# A nanobody against SoxR, edit by edit

The target is SoxR, a bacterial redox-sensitive transcriptional activator: MPQIPEKIHELTVGQVAARSGAAVSALHFYESKGLISSRRTAGNQRRYSRDTLRRVAFVRAAQRVGIPLATIRAALAELPEERTP

The starting binder is a 121-residue nanobody: QVQLVESGGGLVQAGGSLRLSCTASGYGFIIELMAWYRQAPGKERELVAAIFRHGTTYYADSVKGRFTISRDNTKNTVSLQMDSLKPEDTAVYYCNAIGYRPGSDGYYIFWGQGTQVTVSS

This is the structural model for those sequences.
């Protein structure tokens, strides 16, 4: 049987919010600034990879210490997208 | 659990140079970001420069071309070479690190105690 990891590993915005501690509005803001990304389902619902949890955790830590969003975005662009467990 | 120890501060005349150093010590952490912040009396703390583990850097506009940040990932040491110093660079300089433990659910923020840099005119 083939592995079907993507649907099992995809998260809703509510699941990302619950696990990251970020408000849904913050997640939409991060997406609008290119810090995280999603795909859309047939029902026009956002879905996020598990890698998004680590990206959100980093963004929140860096913001707390005053790192500009543009700098955070540049740093995230250098991170391997599939290197996180 | 991670300690940051700064060194290299002191008194220097305008136009001079100083090199700050900071080592992050602590077992089990991967340090993703190291940075220098500064705070002058009566002013807000400001980010001076940052360097990520993979080498991306950032500099505040006020220090571009004069300051250089560098990092040794083997020792978890960050350095700030400060050239062409001006009296307005006078401040307490703080080392900062953001890191995580493999298998943990978040990132941790660490700060040093600060080192004084005084630039006389």
């Amino acid at each position: 049987m083939p592995q079907i990891p993507e649907k099992i590993h995809e998260l809703t915005v509510g699941q990302v919010a619950a696990r990251s501690g970020a408000a849904v509005s913050a997640l939409h803001f991060y997406e609008s600034k290119g810090l995280i990304s999603s795909r859309r389902t047939a029902g026009n619902q956002r879905r996020y990879s598990r890698d998004t949890l680590r990206r959100v955790a980093f963004v929140r830590a860096a913001q707390r210490v005053g790192i500009p969003l543009a700098t955070i975005r540049a740093a995230l662009a250098e991170l391997p997208e599939e290197r996180t467990p | 659990q991670v300690q940051l120890v700064e060194s290299g501060g002191g008194l220097v005349q305008a136009g001079g140079s100083l090199r700050l150093s900071c080592t992050a010590s602590g077992y089990g952490f991967i340090i993703e970001l190291m940075a220098w912040y500064r705070q002058a009396p009566g002013k807000e703390r400001e980010l001076v420069a940052a360097i990520f583990r993979h080498g991306t850097t950032y500099y505040a506009d006020s220090v571009k071309g004069r300051f250089t940040i560098s990092r040794d990932n083997t020792k978890n040491t960050v350095s700030l070479q400060m050239d062409s110093l001006k009296p307005e660079d006078t401040a307490v300089y703080y080392c900062n690190a953001i890191g995580y433990r493999p298998g943990s659910d978040g990132y941790y923020i660490f700060w040093g105690q600060g080192t004084q840099v005084t630039v006389s005119s």

The site is largely helical. One stretch of SoxR presents Leu53, Arg54, Ala57, Phe58, Ala61, Ala62, Arg64 and Val65, and a loop carrying Ile67 and Pro68 leads to another with Thr71 and Ala75. Numbering runs sequentially along each chain, not by an antibody scheme.

All structures and binding effects here are computed predictions; none was measured in a laboratory. Each step edits the parent, the best design so far, which stays unless a replacement is named.

## The helical face and its neighboring loop

Tyr107→Gln/Ile109→Val is predicted to weaken binding. In CDR3, Gln107 trades SoxR's Phe58 for Ala61. Ile109 lay against the target's Ala61, Arg64 and Val65, whereas the shorter valine only grazes Arg64, suggesting a loss of hydrophobic cover.

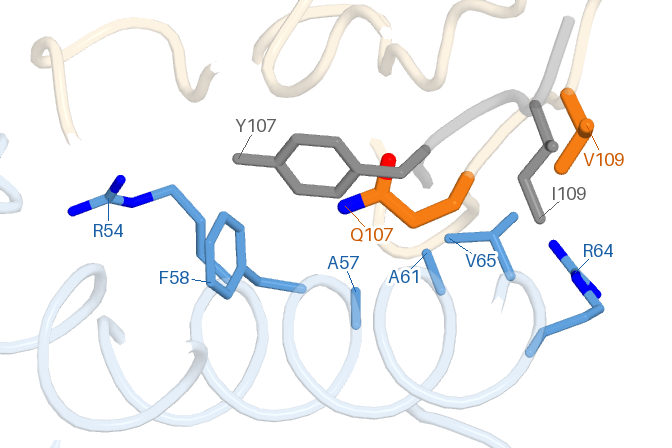
Tyr107→Gln/Ile109→Val near SoxR's Phe58, Ala61 and Arg64, with old side chains gray, new ones orange and target residues blue. These views use one predicted model apiece and draw its polar contacts as dashes; the text counts only contacts that most of the models share.

In CDR2, Phe52→Tyr/Tyr58→Trp also weakens predicted binding. Tyr52 keeps its packing on SoxR's Phe58, Thr71 and Ala75 and adds a hydrogen bond to the Thr71 backbone, but Trp58 loses the target's Pro68. An extra hydrogen bond is no guarantee of a net gain.

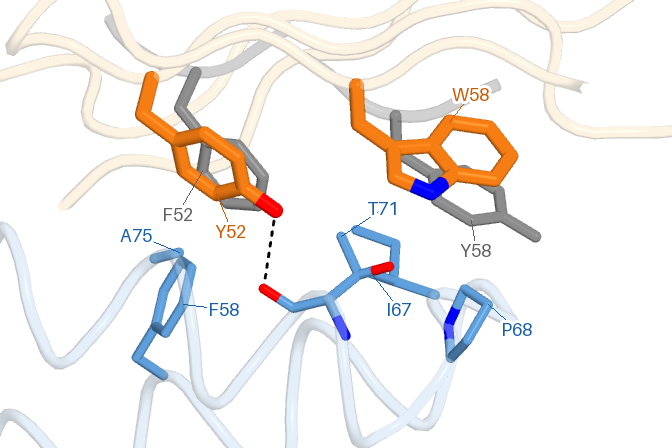
Phe52→Tyr/Tyr58→Trp beside SoxR's Pro68, Thr71 and Ala75.

With Glu32→Gln/Asn96→Lys, binding is predicted to weaken. Gln32 rests on SoxR's Phe58 as glutamate did. Lys96 and the binder's Ile98 now press on the target's Val65, while framework Trp111 loses it. Lysine may be a poor substitute for an aromatic ring against this nonpolar residue.

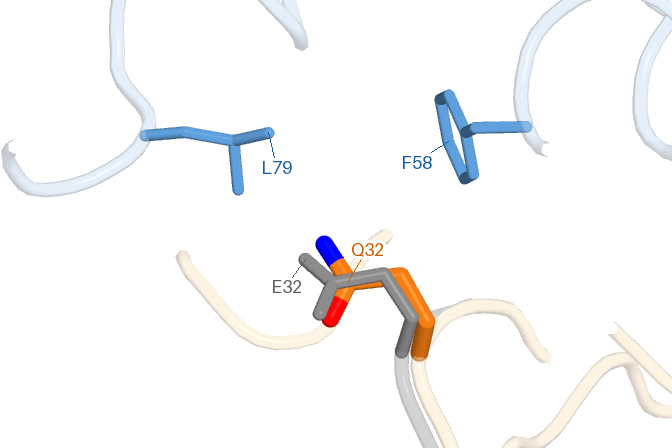
Glu32→Gln with SoxR's Phe58 and Leu79.

Leu33→Arg/Ile98→Val is predicted to weaken binding sharply. Leu33 sat on SoxR's Ile67, and Ile98 on its Ala61 and Ala62. The variant cannot be placed reliably, so its contacts are unknown, though burying a charge on that greasy surface could be costly.

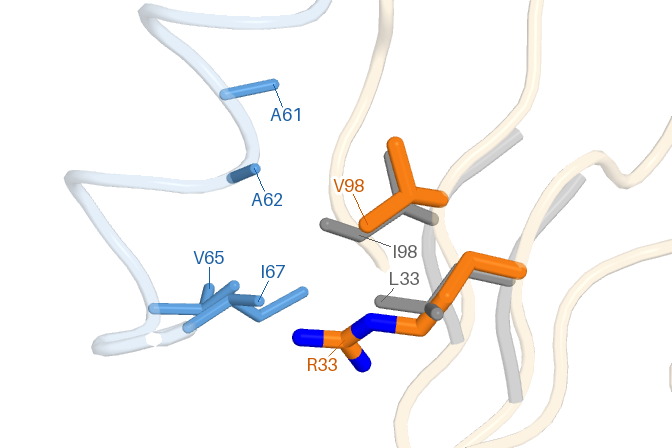
Leu33→Arg/Ile98→Val by SoxR's Ala61, Ala62 and Ile67.

Tyr58→His/Tyr107→Gly leaves predicted binding about the same. His58 preserves the packing on SoxR's Pro68 and Thr71 and hydrogen-bonds to the latter. Gly107 gives up the target's Phe58 and only brushes Ala57, hinting that this binder ring is dispensable.

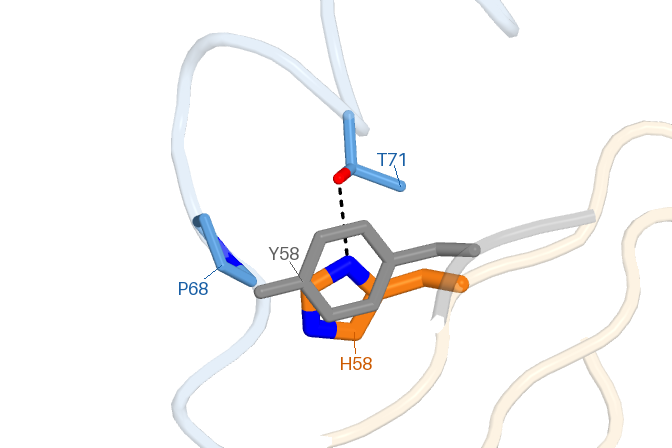
Tyr58→His against SoxR's Pro68 and Thr71.

Weaker binding is predicted for Tyr107→Trp/Ile109→Arg. Trp107 extends to SoxR's Arg54, and both new residues hydrogen-bond to the target backbone. However, Arg109 abandons hydrophobic packing and brings its positive charge near SoxR's Arg64, while the binder's Trp111 loses the target's Val65.

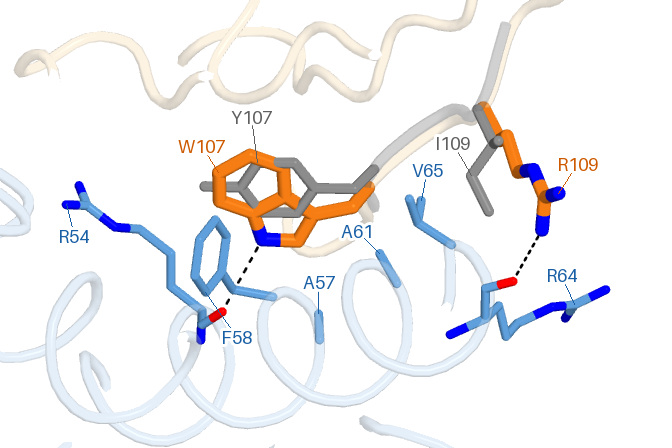
Tyr107→Trp/Ile109→Arg along SoxR's Arg54, Phe58, Arg64 and Val65.

## CDR2 and the CDR3 loop

Thr56→Val/Tyr100→Arg is predicted to strengthen binding and becomes the parent. Thr56 hardly reached SoxR's Glu78; valine, similar in shape but nonpolar, settles on its Ala74 and Ala75. Arg100 keeps tyrosine's contact with the target's Arg54, despite their like charges, and forms a salt bridge with its Glu82. Either edit could be responsible.

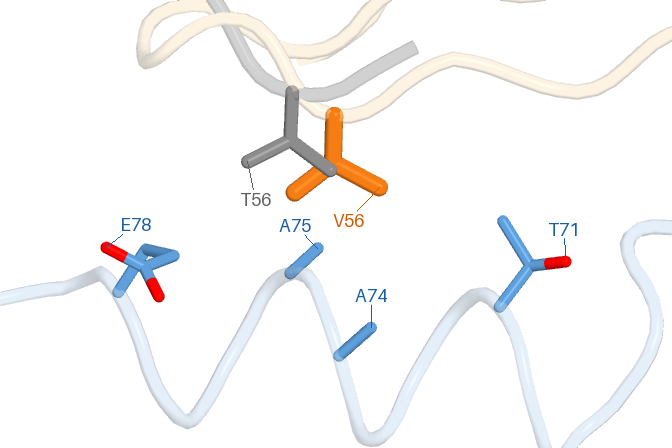
Thr56→Val near SoxR's Ala74, Ala75 and Glu78.

Phe52→Leu/Tyr107→Leu brings a large predicted weakening. Leu52 keeps SoxR's Phe58 but loses Thr71 and Ala75, while Leu107 exchanges the target's Arg54 and Phe58 for Ala61. The nanobody shifts, and its Leu33 leaves SoxR's Ile67. The broad ring at binder position 52 may help hold the orientation.

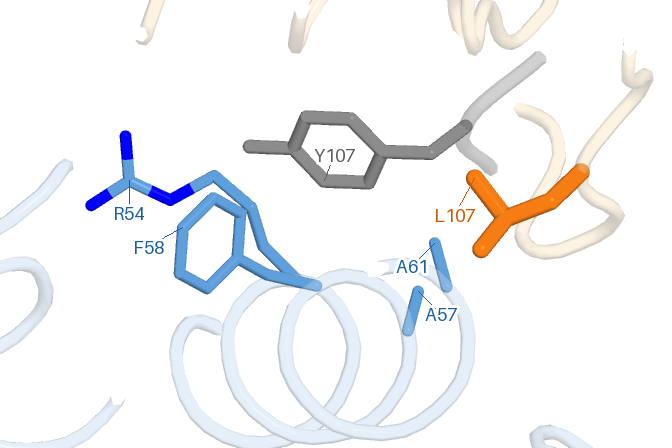
Tyr107→Leu with SoxR's Arg54, Ala57, Phe58 and Ala61.

Gly103→Ala/Asp105→Pro makes little predicted difference. Binder position 103 skims the target either way, and Pro105 rests on SoxR's Leu53 as aspartate did.

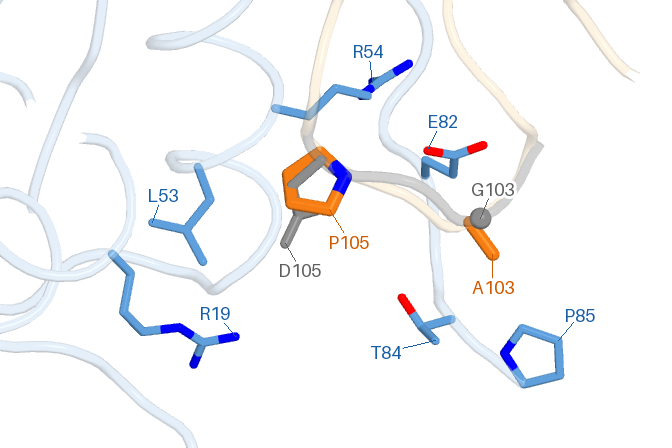
Gly103→Ala/Asp105→Pro near SoxR's Leu53, Glu82 and Thr84.

Predicted binding also holds steady with Val56→Gly/Tyr58→His. Gly56 loses SoxR's Ala74 and Ala75, while His58 again hydrogen-bonds to its Thr71. The effects may cancel, or valine's packing may matter little.

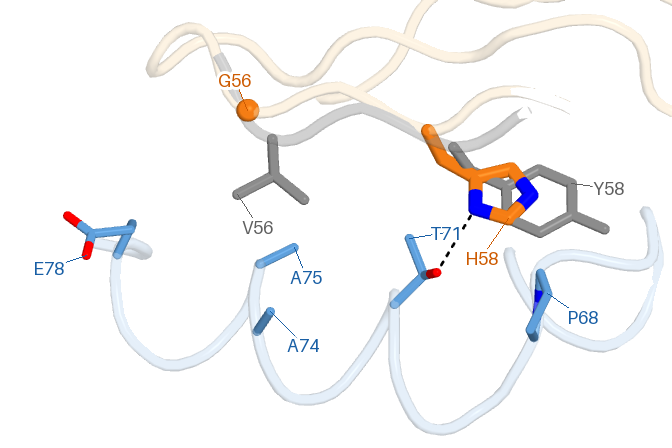
Val56→Gly/Tyr58→His beside SoxR's Pro68, Thr71, Ala74 and Ala75.

## Around the target's Phe58

Phe29→Trp/Tyr107→Ser is predicted to strengthen binding, and both edits carry forward. Neither residue at binder position 29 makes lasting target contact. Ser107 keeps only SoxR's Ala57, releasing Arg54 and Phe58, and the binder's Ile98 now packs on that phenylalanine. A smaller neighbor may let isoleucine settle, though an indirect effect of Trp29 remains possible.

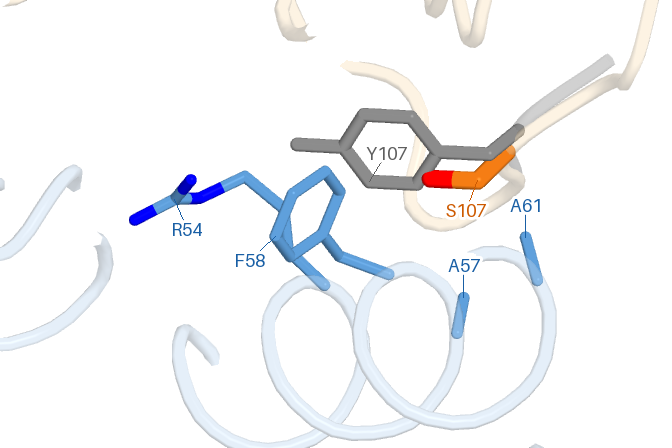
Tyr107→Ser by SoxR's Arg54, Ala57 and Phe58.

For Glu32→Ile/Ala50→Arg, the prediction is much weaker binding. Ile32 maintains contact with SoxR's Phe58. Arg50 presses on the target's Ile67, which alanine scarcely reached, and the binder's Leu33 and Leu47 both lose that residue. Framework Tyr37 also stops packing on SoxR's Val65. The long, charged side chain seems to crowd this hydrophobic cluster.

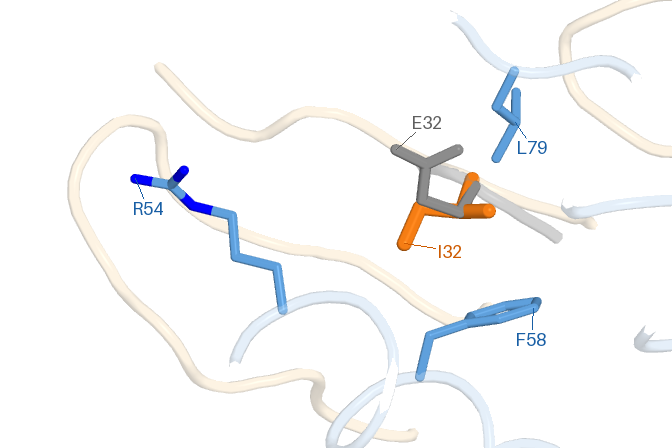
Glu32→Ile with SoxR's Arg54, Phe58 and Leu79.

Gly103→Ser/Asp105→Ser has essentially no predicted effect on binding. Ser103 makes no lasting contact. Ser105 lies against SoxR's Leu53 and Arg54 but forfeits aspartate's salt bridges to its Arg19 and Arg50, which apparently contribute little in this parent.

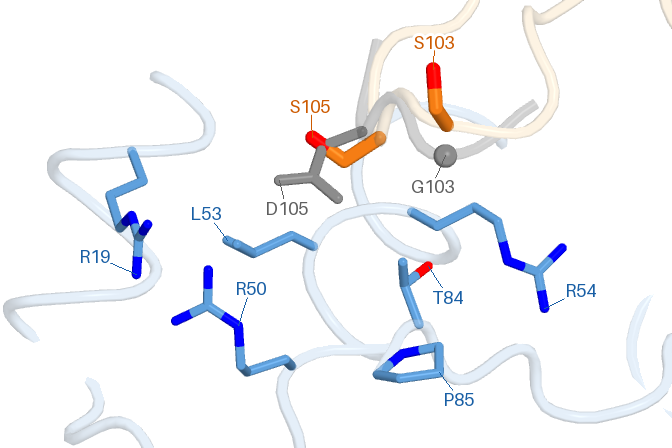
Gly103→Ser/Asp105→Ser near SoxR's Arg19, Arg50, Leu53 and Arg54.

Ile98→Gln/Ser107→Tyr is predicted to weaken binding greatly. Gln98 keeps SoxR's Ala61 but loses Phe58 and Ala62, and the binder's Ile109 slips off that same Ala61. The restored tyrosine regains the target's Phe58, yet a polar amide probably suits this nonpolar patch poorly.

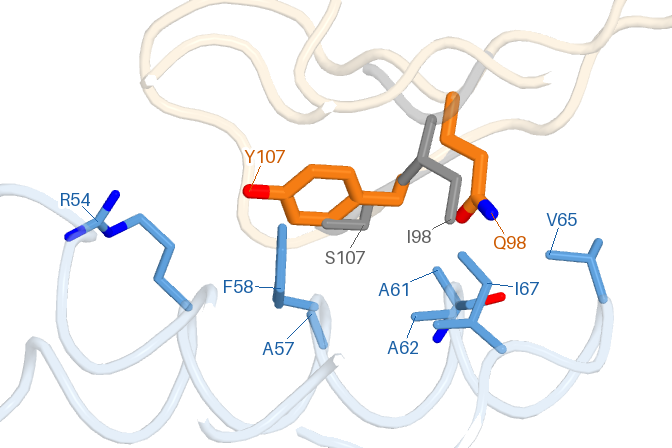
Ile98→Gln/Ser107→Tyr against SoxR's Ala57, Phe58, Ala61 and Ala62.

Stronger binding is predicted for Glu32→Gly/Gly106→Pro, making it the parent. Gly32 withdraws to a glancing contact with SoxR's Phe58, while Pro106, like glycine, just brushes its Ala57. Elsewhere, the binder's Arg53 reaches the target's Pro85, and its His54 packs on and hydrogen-bonds to the target's Ala75. The salt bridges to SoxR's Glu82 and Arg19 disappear. Glycine may make room for CDR2, or proline may stiffen CDR3.

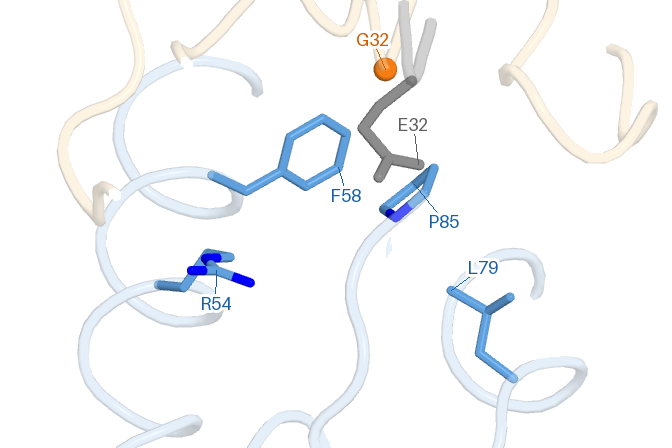
Glu32→Gly near SoxR's Phe58, Leu79 and Pro85.

## Arg54, Pro85 and the helical face

Tyr58→Thr/Asp105→Gln is predicted to weaken binding. Thr58 holds SoxR's Thr71 but loses Pro68. Gln105 preserves packing on the target's Leu53 and Arg54 but drops the salt bridge that aspartate now makes with that arginine. Earlier parents tolerated losing Asp105, which casts some suspicion on the missing ring.

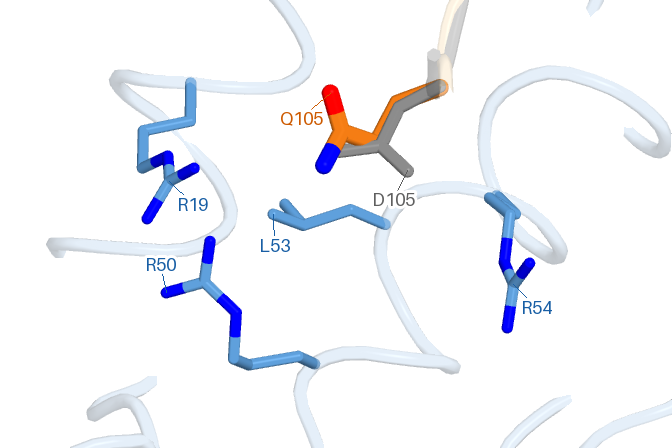
Asp105→Gln beside SoxR's Leu53 and Arg54.

Predicted binding weakens with Arg100→Gly/Ser104→Tyr. Gly100 no longer packs on SoxR's Arg54, and Tyr104 lacks the backbone hydrogen bond that serine made to it. The binder's Arg53 and His54 also leave the target's Pro85. Relieving like-charge repulsion apparently does not compensate.

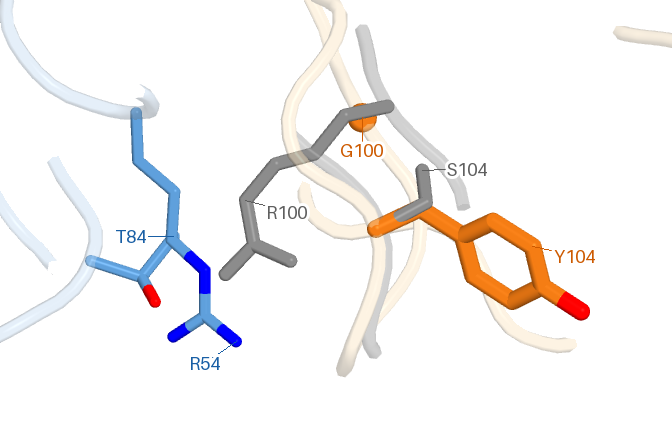
Arg100→Gly/Ser104→Tyr with SoxR's Arg54 and Thr84.

Asn96→Tyr/Ser107→Met is predicted to weaken binding severely. Met107 reaches beyond SoxR's Ala57 to Arg54 and Phe58, but CDR2 loses the target's Pro85. Tyr96 finds no stable partner, and the binder's Trp111 leaves SoxR's Val65, as it did with Lys96. Added bulk at either position may disturb its neighbors.

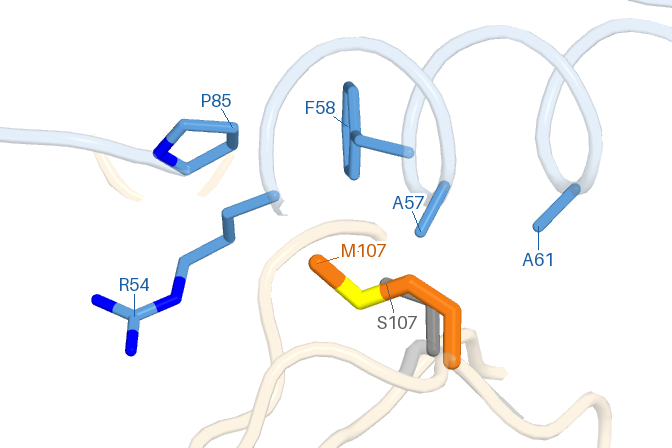
Ser107→Met along SoxR's Arg54, Ala57 and Phe58.

Ile98→Val/Ser104→Gly gives weaker predicted binding. Gly104 retains the backbone hydrogen bond to SoxR's Arg54. Val98, a carbon shorter than isoleucine, keeps the target's Phe58 and Ala61 but misses Ala62. CDR2 again loses SoxR's Pro85, and new hydrogen bonds from the binder's Arg100 do not appear to offset this.

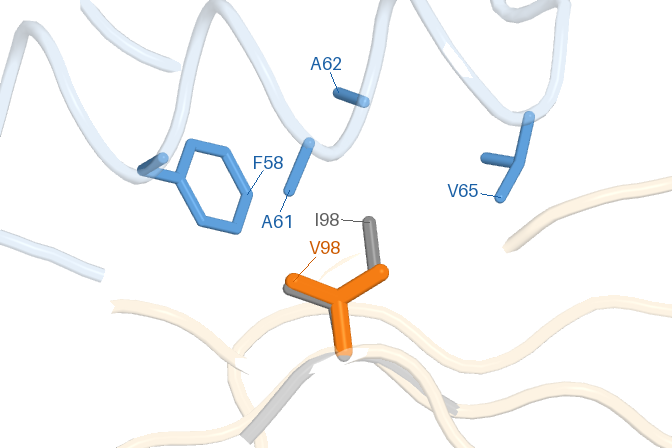
Ile98→Val by SoxR's Phe58, Ala61 and Ala62.

## The whole interface

The best design overall carries Phe29→Trp/Glu32→Gly/Thr56→Val/Tyr100→Arg/Gly106→Pro/Tyr107→Ser. It has a confidently modelled interface and is predicted to bind far more strongly than the start.

Its sequence is: QVQLVESGGGLVQAGGSLRLSCTASGYGWIIGLMAWYRQAPGKERELVAAIFRHGVTYYADSVKGRFTISRDNTKNTVSLQMDSLKPEDTAVYYCNAIGRRPGSDPSYIFWGQGTQVTVSS

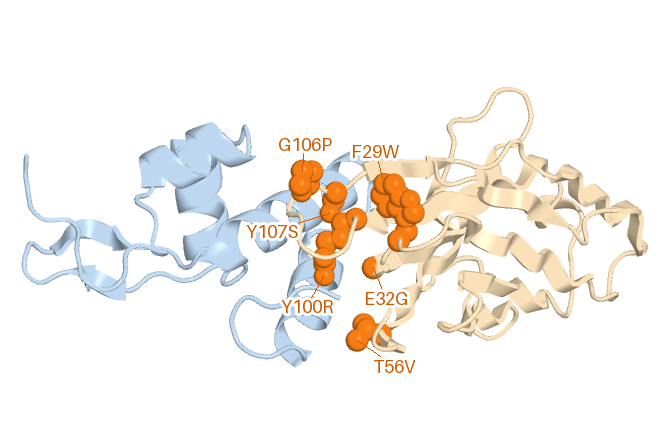
The final complex, with SoxR pale blue, the nanobody pale orange and side chains that differ from the start as orange spheres.

Because edits came in pairs, preferences at single positions are inferences. The predictions favor a hydrophobic center: binder Ile98 on SoxR's Phe58, Ala61 and Ala62; Leu33 and Leu47 on its Ile67; and Tyr37, Ile109 and Trp111 around its Val65. In CDR2, they favor phenylalanine at 52 and a ring at 58 that reaches the target's Pro68, either tyrosine or histidine.

Around that center, the favored design has small residues at binder positions 32 and 107, with Arg100, Ser104 and Asp105 meeting SoxR's Arg54. Binder positions 103 and 105 look comparatively tolerant. The predictions argue against arginine at binder positions 33, 50 or 109, bulk at 96, and a shorter or polar residue at 98. Above all, they favor keeping the nonpolar packing intact over adding hydrogen bonds at its expense.